Substitutions in a minibinder against a RelE family toxin

A surface that mixes exposed hydrophobic side chains with lysines and arginines poses an awkward chemical problem. A binder has to cover the greasy parts closely while leaving the charges nearby either in water or with a polar partner. Such was the site here, on a RelE family toxin of a type II toxin-antitoxin system from Desulfonatronovibrionaceae.

The target sequence was: MSLASWKIRFDRHAKKELLSLDRQGQADIWSYLLNRIAPAEDPRIYGDPLRKDLAGFWKYRVGSYRIIVEIRDQELVVLVVRVGNRKNVYGGH

The starting design, a minibinder of 65 residues, was: DDDALTPEQFAGFRRLVRSMGAMLRREHRPYAKKNGASKAEQRAYEEYLQRSEDAILRDDDAEEQ

Computed backbone of the complex, before any changes:
């Protein structure tokens, strides 16, 4: 069967943020990215656009954590730019 | 302050990637067996995980440069 898989990449800020999370947060985020997002035909269906003025940026919710990505269609890449608790990613709310 | 990763952070990220991959393999095996996945399907999933880890770590090695 054809498997259109997206490549997951991490911005260096996102790497630092992921390292700072507890083990459970790391596990939940990792599982979501590799089991839900990367195998998706279109990863946008699981998220919300971050802002209308920036094409390609999306947000996912994983429990109390948020993942912000840039979706690069031409490269089939989901670049993780931020991860963290809801308050830490947006400065609250 | 500076956003570059330290050598310890690069090493830590590599360990995290491998640890998370091992976790997913451990969790998936009983789930796949319970749901009737073939041995070939399970091997395909584990190979997918390995390719994903290798690609992530290859990008991390380039960033360290």
């Amino acid at each position: 069967m054809s498997l259109a898989s997206w490549k997951i990449r991490f911005d260096r800020h996102a790497k630092k943020e992921l390292l700072s999370l507890d083990r459970q947060g790391q596990a939940d985020i990792w599982s979501y990215l590799l089991n839900r997002i990367a195998p998706a035909e279109d990863p946008r269906i699981y998220g919300d656009p971050l802002r209308k003025d920036l094409a390609g940026f999306w947000k996912y919710r994983v429990g109390s954590y948020r993942i912000i990505v840039e979706i690069r269609d031409q490269e089939l890449v989901v670049l993780v730019v931020r991860v963290g608790n809801r308050k830490n990613v947006y400065g609250g709310h | 302050d500076d956003d570059a990763l330290t050598p310890e952070q690069f090493a830590g990220f590599r360990r995290l990637v491998r640890s998370m991959g091992a976790m997913l393999r451990r969790e998936h095996r009983p789930y796949a067996k319970k749901n009737g996945a073939s041995k070939a399907e399970q091997r395909a999933y584990e190979e997918y995980l390995q390719r994903s880890e290798d690609a992530i770590l290859r990008d991390d090695d380039a960033e360290e440069q």

All structures and outcomes described here came from computation, and none from measurement.

In the starting model, the binder's first helix laid F13, L16, V17, M20, M23 and L24 across a mostly helical face of the toxin that included F10, L18, L19, A27, W30 and L34. The binder's second helix added Y45, Y48 and I56, followed by an acidic stretch near the toxin's R9, R12 and K15. Its N-terminal loop ran past the toxin's R12, K15 and K16. Each variant was made from the best design so far, the incumbent, and compared with it.

The first variant combined M to E at position 20 with L to P at position 49, and was predicted to be strongly deleterious. The binder's M20, in the first helix, had rested against the toxin's Q26, A27 and W30, whereas L49, in the second helix, had no consistent contact with the target. The variant could not be placed reliably on the toxin. Burying a carboxylate is costly, and proline interrupts a helix's backbone hydrogen bonds, so either substitution could have been responsible.

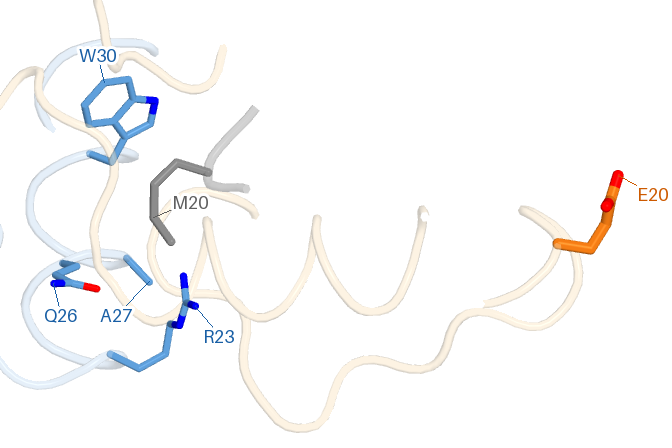
M to E at position 20, overlaid on the earlier design's pose, with the old side chain in gray, the new one in orange and the toxin's R23, Q26, A27 and W30 in blue. Here and below, any dashes link polar atoms that lie close in one sampled model; only those that persist from model to model count as bonds in the text.

Changing F to M at position 13 together with G to I at position 21 was predicted to be highly deleterious. Both sites lay in the first helix, where F13 had met the toxin's F10 and K15, and G21 had only grazed its W30. No dependable binding mode emerged. Losing the aromatic ring may have loosened the packing, or isoleucine may have needed room that glycine did not.

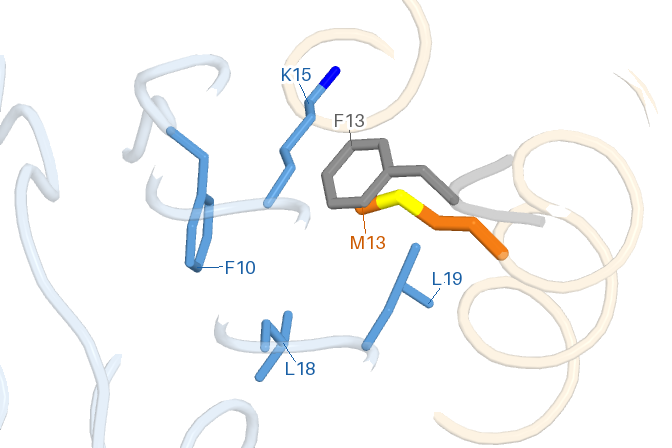
F to M at position 13, with the toxin's F10, K15, L18 and L19.

For S to Y at position 19, the prediction was a large deleterious effect. This first-helix serine had just brushed the toxin's R23, and the tyrosine lay properly against it. However, the binder shifted, separating its L16 from the toxin's W30 and its E63 from the toxin's R12. A new contact at the rim seems to have come at the expense of the wider fit.

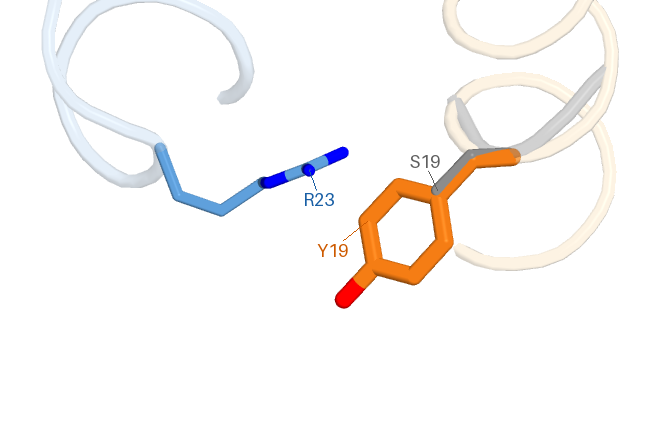
S to Y at position 19, beside the toxin's R23.

The substitution of F to H at position 13 was predicted to be severely deleterious. Histidine stayed against the toxin's K15 but lost F10, and the binder's Q9 came away from the toxin's L19. A smaller, more polar ring was probably a poor partner for the nonpolar surface here.

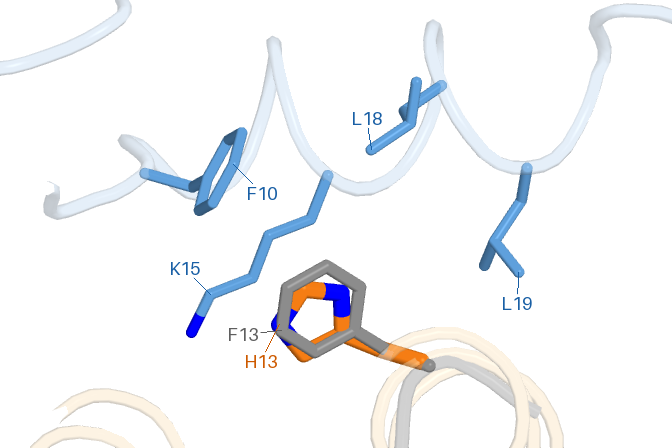
F to H at position 13, with the toxin's F10, K15, L18 and L19.

In the N-terminal loop, L to W at position 5 was predicted to be deleterious. Leucine had lain along the toxin's K15 and K16, and tryptophan extended that footprint to R12 and L19. Elsewhere, the binder's Y48 reached the toxin's P39, while its Q9 lost the toxin's L19. The contacts did not readily explain the result, since touching more of the target brought no advantage.

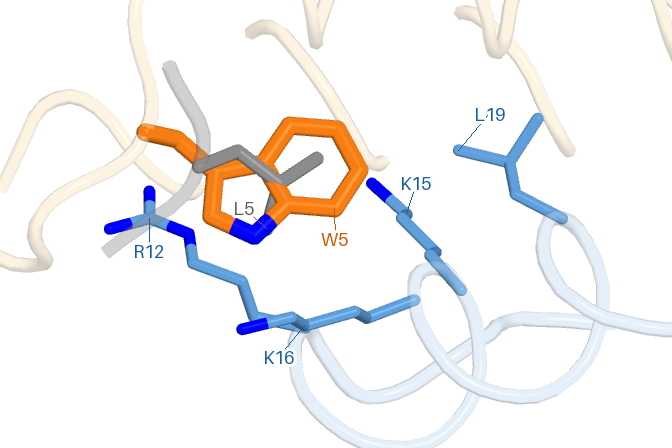
L to W at position 5, with the toxin's R12, K15, K16 and L19.

Pairing A to P at position 4 with F to W at position 13 was predicted to be beneficial, and this variant became the incumbent. Proline, like alanine before it, only skimmed the toxin's R12 and K16. Tryptophan kept the contacts with the toxin's F10 and K15 and also reached L18, L19 and W30. In the binder's loop, D1 gained a salt bridge to the toxin's K16, and D2 a backbone hydrogen bond with its R12. The binder's Q9, L24 and E63 lost their respective contacts with the toxin's L19, W30 and R12. An indole spanning the hydrophobic patch is an attractive explanation, but proline may also have steadied the loop, and the pair did not separate these effects.

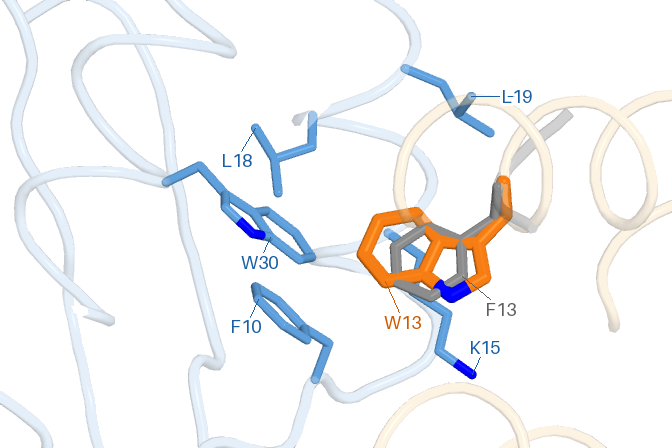
F to W at position 13, among the toxin's F10, K15, L18, L19 and W30.

With P4 and W13 carried forward, D to E at position 1 plus M to Y at position 20 was predicted to be strongly deleterious. The glutamate lost the salt bridge to the toxin's K16, and the binder's D2 ended up near the like charge of the toxin's D11. Tyrosine kept methionine's packing against the toxin's Q26, A27 and W30, added a hydrogen bond to Q26, and exchanged packing on R23 for a bond to its backbone. Poorer loop electrostatics, or a rigid ring where a flexible chain had been, may have outweighed those bonds.

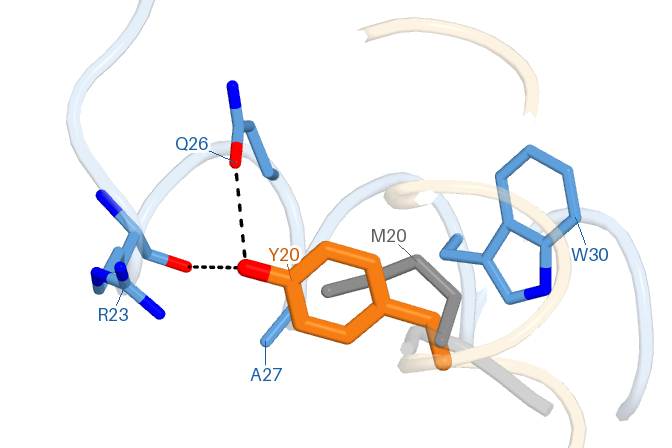
M to Y at position 20, with the toxin's R23, Q26, A27 and W30.

The variant carrying L to A at position 5 and L to I at position 16 was predicted to be highly deleterious. The binder's L5 had covered the toxin's R12, K15 and K16, but alanine scarcely reached R12, and the backbone hydrogen bonds involving the binder's D2 and D3 disappeared. In the first helix, L16 had fitted among the toxin's L18, L19, Q26 and W30, of which isoleucine retained only L19. Branching closer to the backbone probably shortened its useful reach. Both sites lost packing, so neither could take the blame alone.

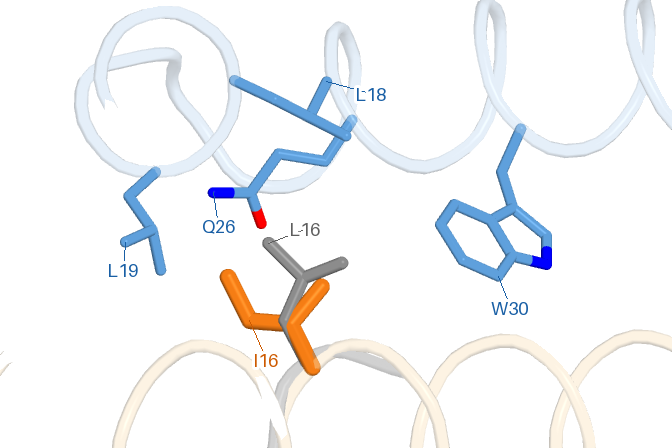
L to I at position 16, with the toxin's L18, L19, Q26 and W30.

Next came L to N at position 16 with M to I at position 20, for which the predicted effect was severely deleterious. The original residues, a helical turn apart, had both lain against the toxin's Q26 and W30, and without them the model gave no trustworthy arrangement of the complex. A polar amide among leucines and a shorter, branched replacement for methionine were both plausible causes.

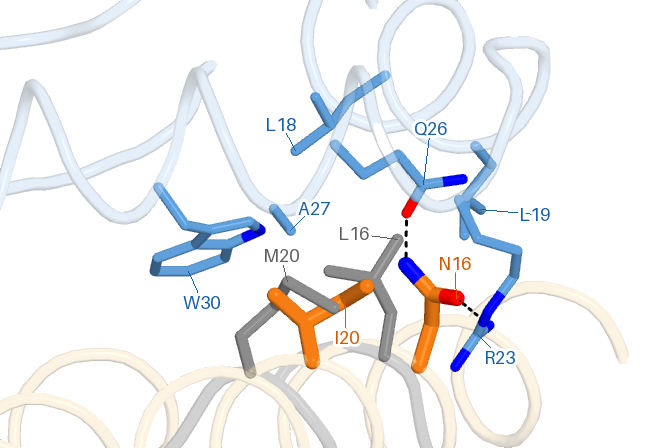
L to N at position 16 and M to I at position 20, with the toxin's L18, L19, R23, Q26, A27 and W30.

Changing D to E at position 2 was predicted to be neutral, and the incumbent stayed. The backbone hydrogen bond with the toxin's R12 gave way to a glancing contact, while the binder's D1 settled against the toxin's H13. With its charge preserved, this end of the loop apparently had more than one comparable way to lie.

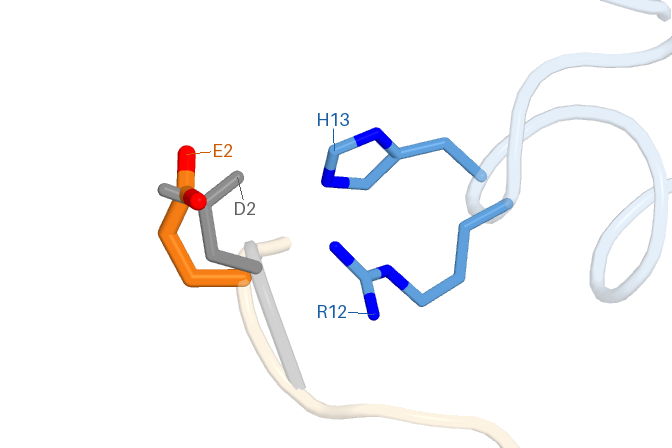
D to E at position 2, near the toxin's R12 and H13.

Together, W to Q at position 13 and L to Y at position 16 were predicted to be strongly deleterious. The binder's W13 and L16 had shared the toxin's L18, L19 and W30, and the variant found no well-defined position on the target. Two neighbours over the hydrophobic patch had changed in both shape and polarity, leaving their separate effects unclear.

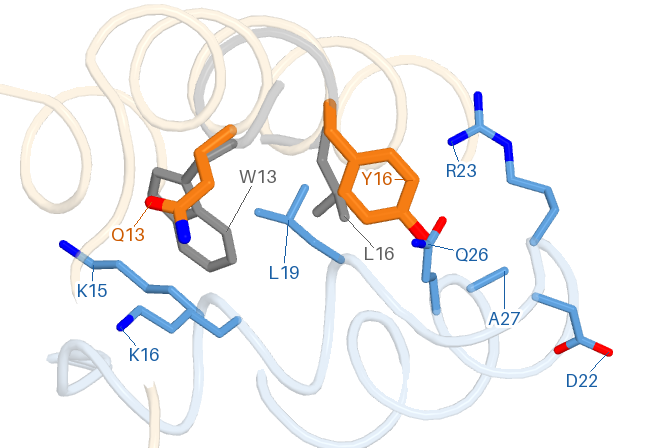
W to Q at position 13 and L to Y at position 16, overlaid on the earlier design's pose, with the toxin's K15, K16, L19, D22, R23, Q26 and A27.

On its own, W to Q at position 13 was predicted to be highly deleterious. Again the binder could not be placed with confidence. Glutamine presumably could not replace the broad nonpolar face that had stretched from the toxin's F10 to its W30, and retaining the binder's P4 did not rescue it.

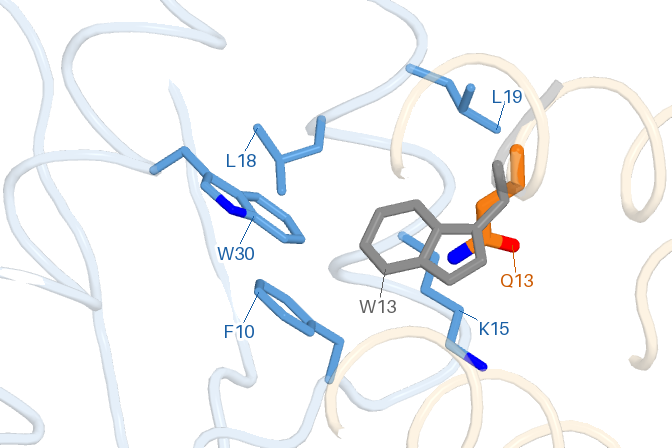
W to Q at position 13, overlaid on the earlier design's pose, with the toxin's F10, K15, L18, L19 and W30.

Taken alone, L to Y at position 16 was predicted to be deleterious, though less so. Tyrosine kept leucine's partners on the toxin, L18, L19, Q26 and W30, and formed a hydrogen bond to the backbone of Q26. But the binder's W13 lost the toxin's W30, and its M20 lost the toxin's Q26. The larger ring seems to have been accommodated at its neighbours' expense.

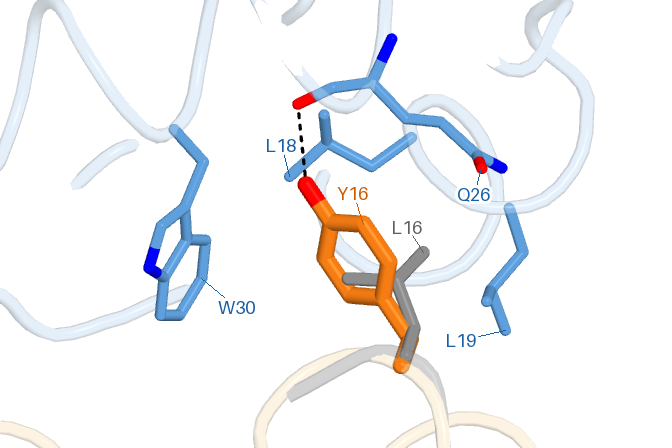
L to Y at position 16, with the toxin's L18, L19, Q26 and W30.

For W to Y at position 13, a large deleterious effect was predicted. Tyrosine held on to the toxin's K15 and L19 but lost F10, L18 and W30. New contacts from the binder's L24 to the toxin's W30, and from its E63 to the toxin's R9, did not compensate. Tyrosine and histidine both missed the toxin's F10, which phenylalanine and tryptophan reached, suggesting that a ring's shape and polarity mattered beyond its being aromatic.

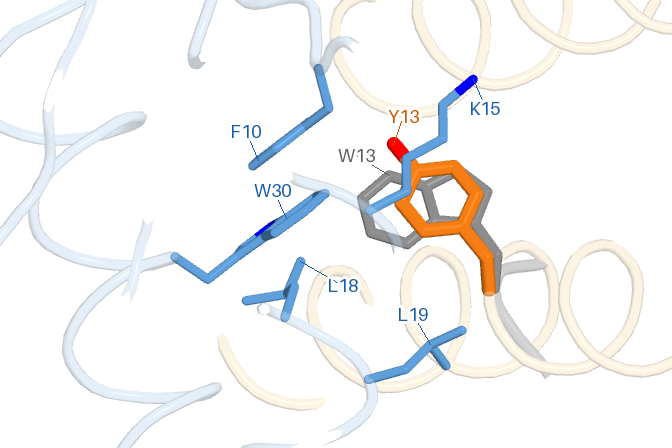
W to Y at position 13, with the toxin's F10, K15, L18, L19 and W30.

The combination of L to M at position 5 and D to S at position 59 was predicted to be neutral and was not kept. Methionine covered the toxin's R12, K15 and K16 as leucine had, and the loop gained hydrogen bonds to the toxin's H13 and R12. In the second helix, serine gave up aspartate's packing and salt bridge with the toxin's R9. Both substitutions may have been harmless, or a gain may have cancelled a loss.

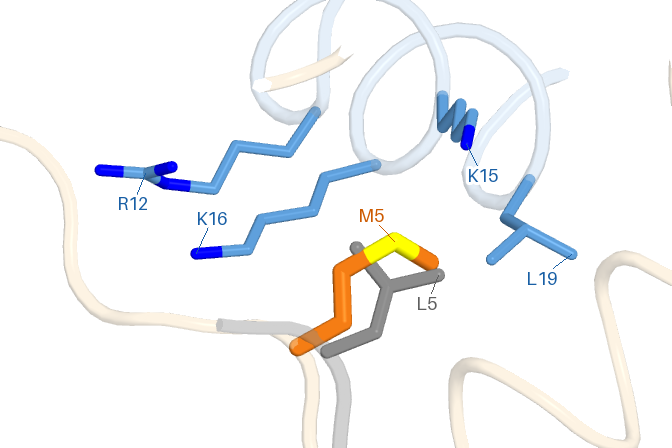
L to M at position 5, with the toxin's R12, K15, K16 and L19.

In the first helix, L to I at position 24 was predicted to be deleterious. Leucine had contacted the toxin's S31 and L34, whereas isoleucine kept L34 and traded S31 for W30. That exchange did not obviously account for the result, although isoleucine's different shape and lower helix propensity may have contributed.

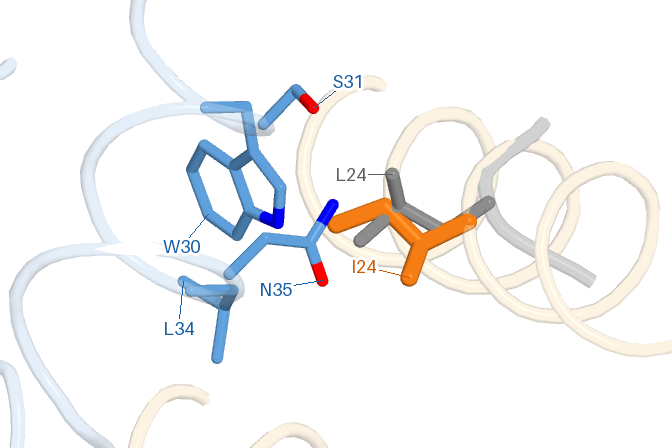
L to I at position 24, with the toxin's W30, S31, L34 and N35.

In the second helix, D to H at position 60 was predicted to be beneficial, and the variant replaced the incumbent. A salt bridge to the toxin's K15 became a hydrogen bond. The binder's Q9 regained the toxin's L19 and its E63 paired with the toxin's R9, while its L5 and W13 lost the toxin's K15 and L19, respectively. Because the binder's E64 formed a salt bridge with that same K15 in this model, the acidic stretch may have had a charge to spare, though the contacts left the reason uncertain.

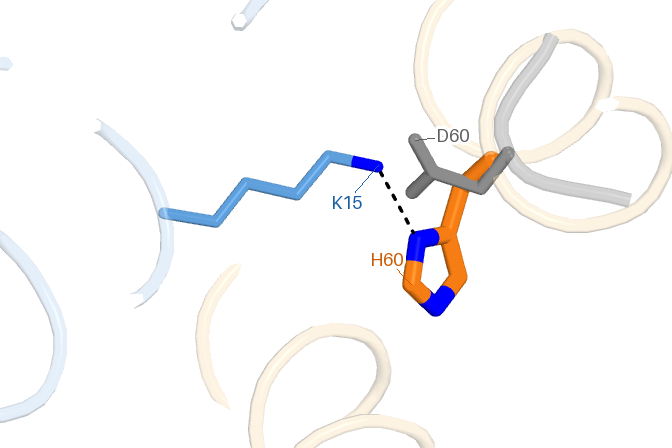
D to H at position 60, beside the toxin's K15.

That variant was the best design overall and was predicted to be far better than the start. It carried A to P at position 4, F to W at position 13 and D to H at position 60.

Its sequence was: DDDPLTPEQFAGWRRLVRSMGAMLRREHRPYAKKNGASKAEQRAYEEYLQRSEDAILRDHDAEEQ

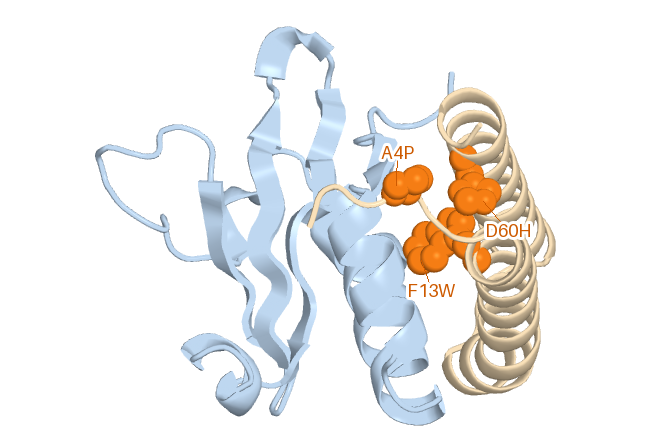
The whole final complex, with the toxin in pale blue, the binder in pale orange and the side chains that differ from the start as orange spheres.

For this target, the predictions favored a closely fitted hydrophobic face on the binder's first helix. Tryptophan served best at position 13, spanning the toxin's F10, K15, L18 and W30, and leucine was preferred to tyrosine at 16 and to isoleucine at 24. Methionine at 20 covered the toxin's surface from R23 to W30, although its replacements were tested only alongside other substitutions. The binder's V17, M23, Y45, Y48, S52 and I56 extended the modelled interface but were never varied.

Around that core, the predictions favored acidic and hydrogen-bonding groups facing the toxin's lysines and arginines, with histidine over aspartate at binder position 60 and a medium-sized nonpolar side chain at 5. They disfavored histidine, glutamine or tyrosine at 13 and bulky rings at 5, 16 and 19, where added local contacts came with losses elsewhere in the interface.